# A nanobody against a HigA family antitoxin

The surface this nanobody covers is part helix and part loop, with hydrophobic and polar side chains on the helices lying beside loops rich in proline and glycine. It belongs to a HigA family addiction module antitoxin from *Paraburkholderia tropica*.

Target sequence: MAITHPTARIMSIRTSPPLHPGEILREHVLPALGHSIATAADELSVSRSRLAHVIHERTTLSCEMAIRIEKWLRNIPGGGTADQWISLQTAFDLWRAREKGIIGVQRLPDSAFRFR

Starting nanobody: QVQLVESGGGSVQAGGSLRLSCVASGDFRRIVDLGWFRQAPGKEREGVAALRKVFGTTYYADSVKGRFTVSLDNAKNTVYLQMNSLKPEDTALYYCAAAKRWERLTIDPSKYDYWGQGTQVTVSA

Numbering is sequential along each chain and follows no antibody scheme. In the starting design, CDR1 meets target P17, L19, E23 and H28. CDR2 covers target I24, G78, G80, Q84, W85 and L88, while CDR3 lies against target I24, H28, V29, A32 and P77.

All structures and binding changes here are computed predictions, not lab measurements. Each mutant is made from, and compared with, the best design so far, called the parent. Edits are always in the binder.

## 1. V32N

V32N is computed to be unfavorable. In the parent, this CDR1 valine rests against target H28. Asparagine puts a polar amide in place of a small hydrophobic group, which may suit the histidine ring less well. The mutant cannot be placed reliably on the target, so its contacts are unknown. Valine stays.

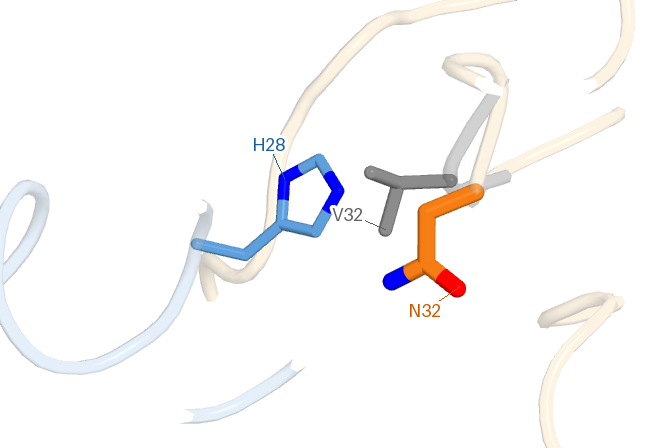
V32N laid onto the parent's pose beside target H28, with the old side chain gray, the new one orange and the target blue. Throughout, dashed lines are the polar contacts of just the one model drawn; the discussion ignores those that don't recur across predictions.

## 2. R52L

The R52L mutant is expected to be a weaker binder. In CDR2, R52 lies against target G78 and hydrogen-bonds to its backbone. Glycine leaves the main chain accessible to a long donor such as arginine, whereas a leucine side chain has no donor to offer. That loss is a plausible cause, though the mutant's pose is uncertain. The edit is dropped.

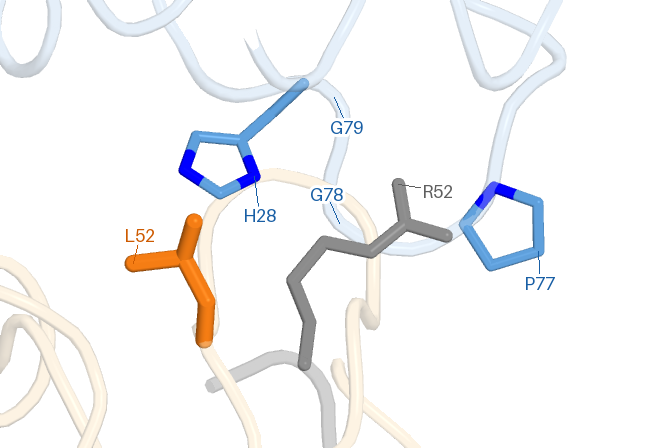
R52L with target H28, P77, G78 and G79.

## 3. L105G

L105G is computed to be about neutral. The parent's L105, in CDR3, touches target P77 and shares a backbone-to-backbone hydrogen bond with it. Glycine keeps no lasting target contact, and binder R104 also loses its hold on P77. However, binder R52 gains a hydrogen bond to the P77 backbone, which may offset these losses. The parent is kept.

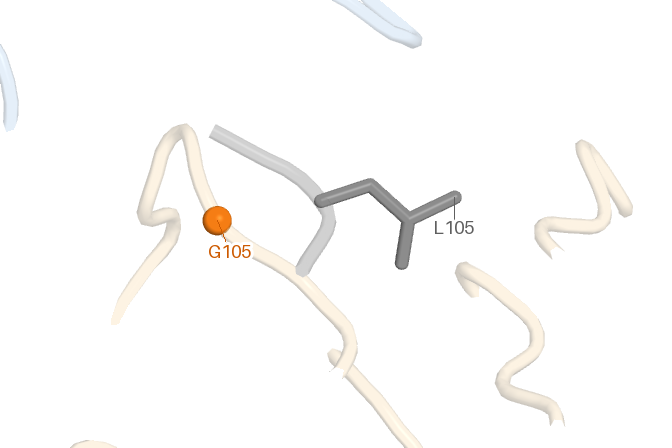
L105G, with the parent laid onto the new pose and no target residue near enough to draw.

## 4. R52S

R52S is computed to be unfavorable. Unlike leucine, serine can donate a hydrogen bond, but it is probably too short to reach the backbone of target G78 as arginine does. No dependable pose emerges to confirm this. Together, the two substitutions suggest that the position needs both reach and a donor, and R52 remains.

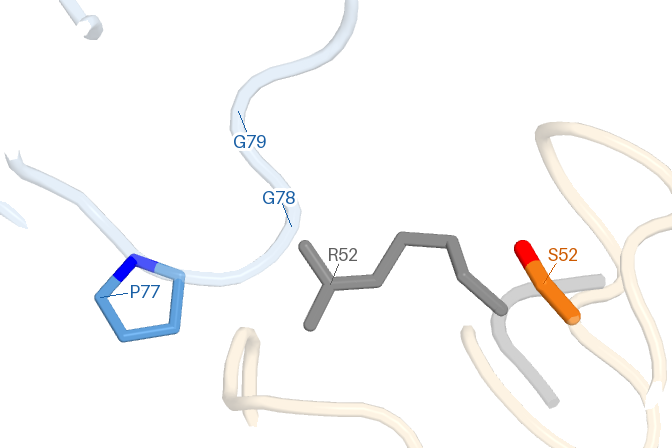
R52S with target P77, G78 and G79.

## 5. R29I

With R29I, the nanobody is expected to be a weaker binder. In CDR1, R29 hydrogen-bonds to the backbone of target P17, lies along L19 and forms a salt bridge with E23. Isoleucine could in principle provide hydrophobic contact, but it has neither the charge nor the donors, which likely explains the decline. The mutant's placement is unresolved, and arginine is retained.

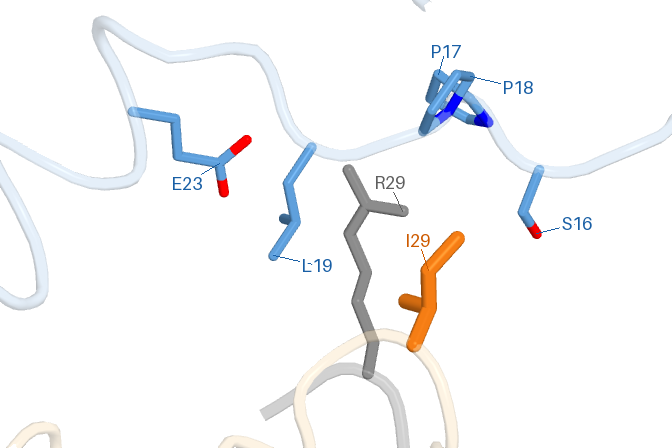
R29I with target S16, P17, P18, L19 and E23.

## 6. S110E

S110E is computed to be favorable. Neither serine nor glutamate at this CDR3 position keeps in contact with the target, so the contacts do not explain the gain. An indirect effect of the negative charge on the loop is possible. This mutant becomes the parent.

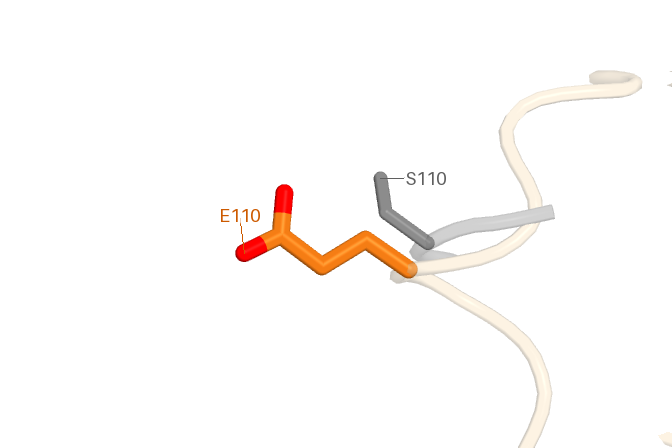
S110E, with no target residue near enough to draw.

## 7. I107L

The I107L mutant is expected to be a much weaker binder. I107, also in CDR3, has no persistent target contact, yet exchanging it for an isomer leaves the complex without a reliable pose. No direct contact accounts for this. One possibility is that the β-branched shape of isoleucine supports the loop conformation that presents other residues to the target. The edit is discarded.

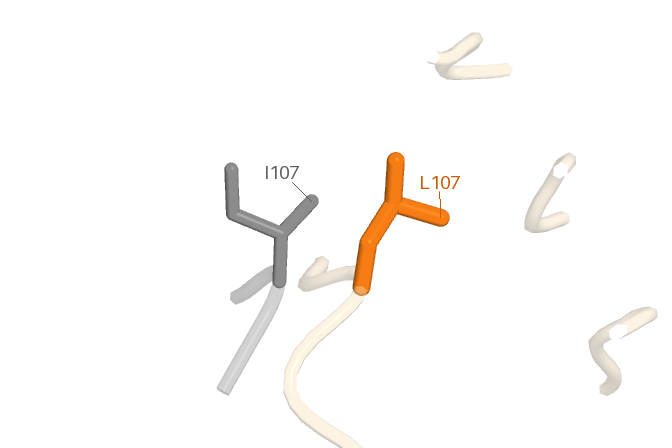
I107L, with no target residue within drawing distance.

## 8. W102F

W102F is computed to be strongly unfavorable. In the parent, this CDR3 tryptophan spreads across target I24, H28 and V29, a largely hydrophobic helical patch. Phenylalanine is still aromatic, but its smaller ring probably cannot span the same surface. Where the mutant would sit is unclear, and W102 stays.

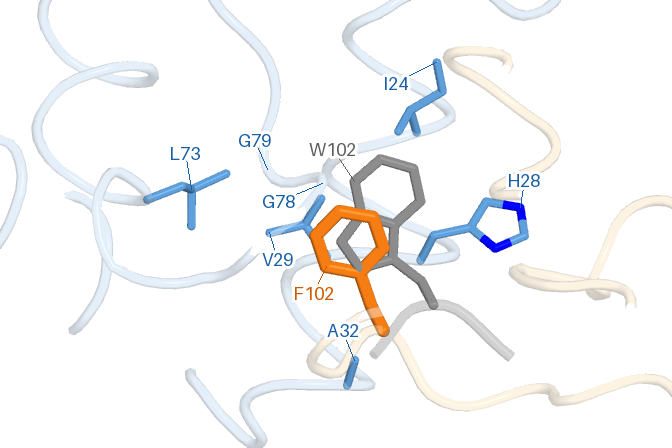
W102F with nearby target residues, including I24, H28, V29 and A32.

## 9. T57Y

With T57Y, the design is expected to be a far weaker binder. The small CDR2 threonine hydrogen-bonds to target Q84. Tyrosine also has a hydroxyl, but carries it at the end of a bulky ring, where it may overshoot Q84 while the ring crowds the target's glycine-rich loop. The mutant's pose is too uncertain to check this. The parent is unchanged.

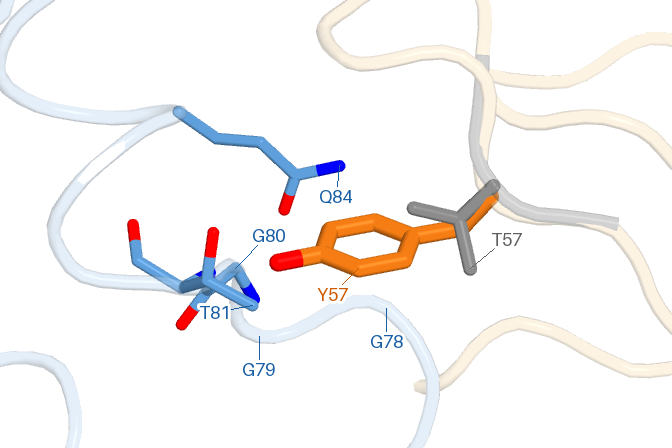
T57Y laid onto the parent's pose, with target G78, G79, G80, T81 and Q84.

## 10. F55L

F55L is computed to be unfavorable. In CDR2, F55 nestles among target G80, Q84, W85 and L88. Leucine still touches W85 and L88 and has a backbone hydrogen bond to Q84, but no longer lies snugly against G80 and Q84.

The changes spread across the interface. Binder V54 picks up target L19, and binder T57 and L105 pick up target G78, while binder R29 loses its contact with L19 and its salt bridge to E23. The smaller side chain may let the nanobody settle differently, with new contacts that do not repay the lost ones. F55 is kept.

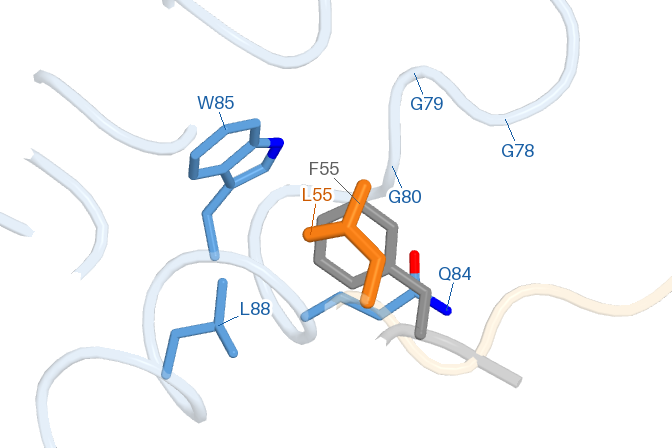
F55L with target G78, G79, G80, Q84, W85 and L88.

## 11. F55W

The F55W mutant is expected to be a much weaker binder. It has no well-defined placement, perhaps because the larger indole cannot fit where phenylalanine meets target G80, Q84, W85 and L88. Read alongside F55L, this suggests a site that leucine underfills and tryptophan overfills. The edit is not carried forward.

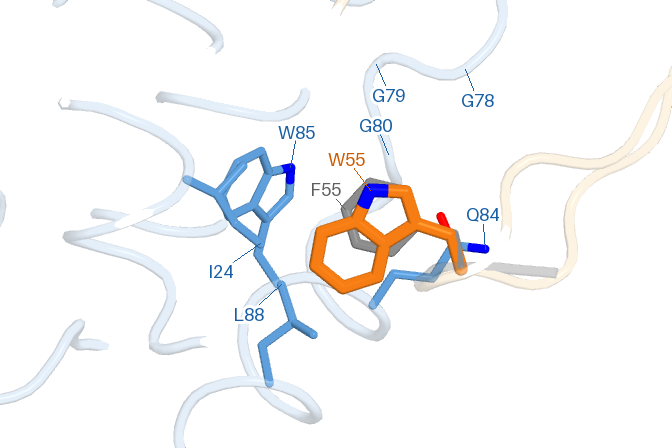
F55W laid onto the parent's pose, with target residues including I24, G80, Q84, W85 and L88.

## 12. R29I

R29I, now made in the parent carrying S110E, is computed to be strongly unfavorable. The arginine engages target P17, L19 and E23 in this parent too, and the mutant again cannot be positioned with confidence. A decline in both backgrounds supports the inference that the salt bridge and hydrogen bond matter. R29 stays.

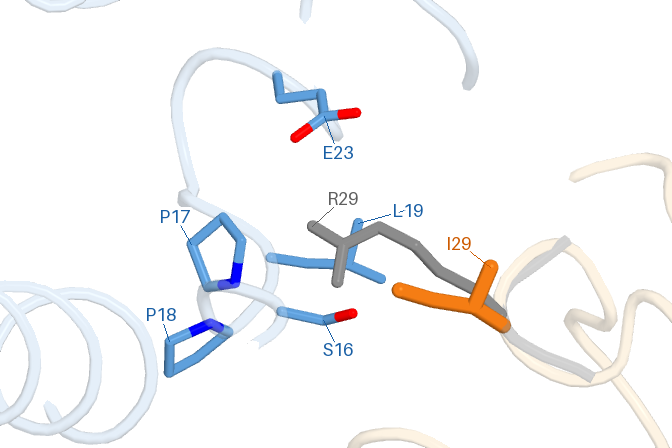
R29I laid onto the parent's pose, with target S16, P17, P18, L19 and E23.

## 13. E103A

The E103A mutant is expected to be a stronger binder. Both glutamate and alanine at this CDR3 position only graze target P77, so the contacts offer no explanation. Removing a charge that has no target partner might lower the cost of shedding water at the interface edge. E103A joins S110E in the parent.

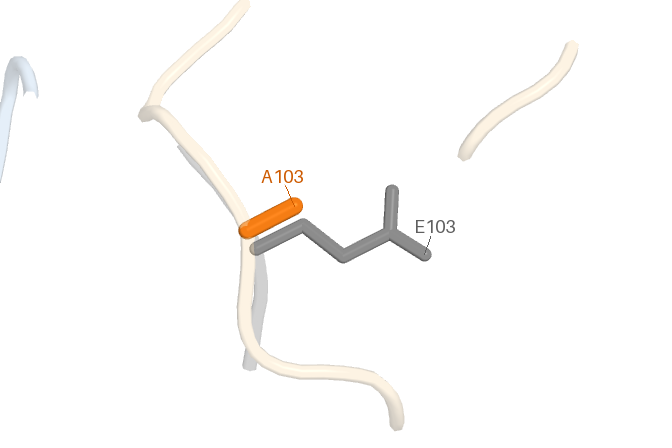
E103A, with no target residue close enough to show.

## 14. R104P

R104P is computed to be favorable. Arginine at this CDR3 position leans on target P77, whereas proline contacts both I76 and P77. Its compact, nonpolar ring seems a good match for these hydrophobic loop residues, and its restricted backbone may also steady CDR3. The parent now carries E103A/R104P/S110E.

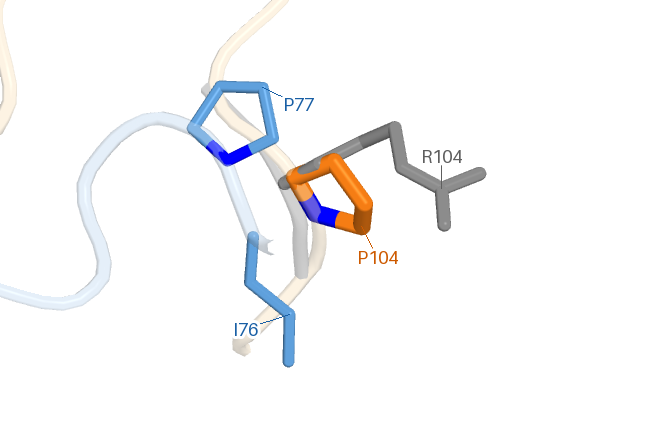
R104P with target I76 and P77.

## 15. P104Y

With P104Y, the nanobody is expected to be a weaker binder. Tyrosine keeps the contact with target P77 but loses I76, returning to the pattern seen with arginine. Both larger residues fall short of proline, which suggests that ring shape or backbone restraint matters more here than size. Proline is retained.

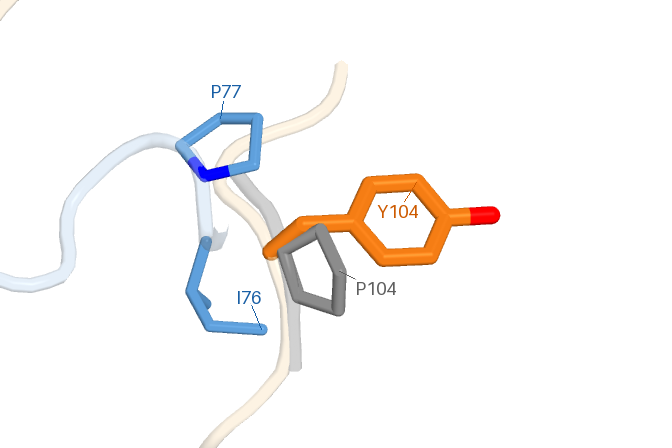
P104Y with target I76 and P77.

## The best design

The best design overall is E103A/R104P/S110E, which has a confidently modelled interface and is expected to be a much stronger binder than the starting nanobody. All its edits lie in CDR3, and the main starting contacts remain.

Final sequence: QVQLVESGGGSVQAGGSLRLSCVASGDFRRIVDLGWFRQAPGKEREGVAALRKVFGTTYYADSVKGRFTVSLDNAKNTVYLQMNSLKPEDTALYYCAAAKRWAPLTIDPEKYDYWGQGTQVTVSA

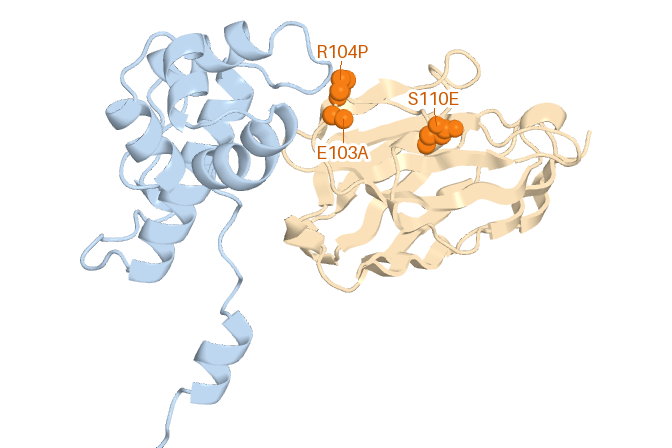
The whole final complex, with the target pale blue, the binder pale orange and the E103A/R104P/S110E side chains as orange spheres.

## What this target wants from a binder

The predictions favor polar side chains of suitable length at the target's polar sites: binder R29 for E23 and the P17 backbone, binder R52 for the G78 backbone, and the small binder T57 for Q84.

On the helices, they favor closely fitted hydrophobic groups. Binder W102 spans target I24, H28, V29 and A32, binder F55 sits against target Q84, W85 and L88, and binder V32 meets target H28. Binder V54 touches target I24, but its alternatives are untested.

Within CDR3, the predictions favor proline at 104 against target I76 and P77. They also favor alanine at 103, isoleucine at 107 and glutamate at 110, for reasons the contacts do not reveal. Position 105 tolerates glycine without benefit.

The changes they argue against are shortening either anchoring arginine, putting a polar amide at 32, adding a bulky ring at 57 or 104, and resizing the aromatics at 55 and 102. Even swaps that look conservative, such as W102F, F55W and I107L, carry a large predicted cost.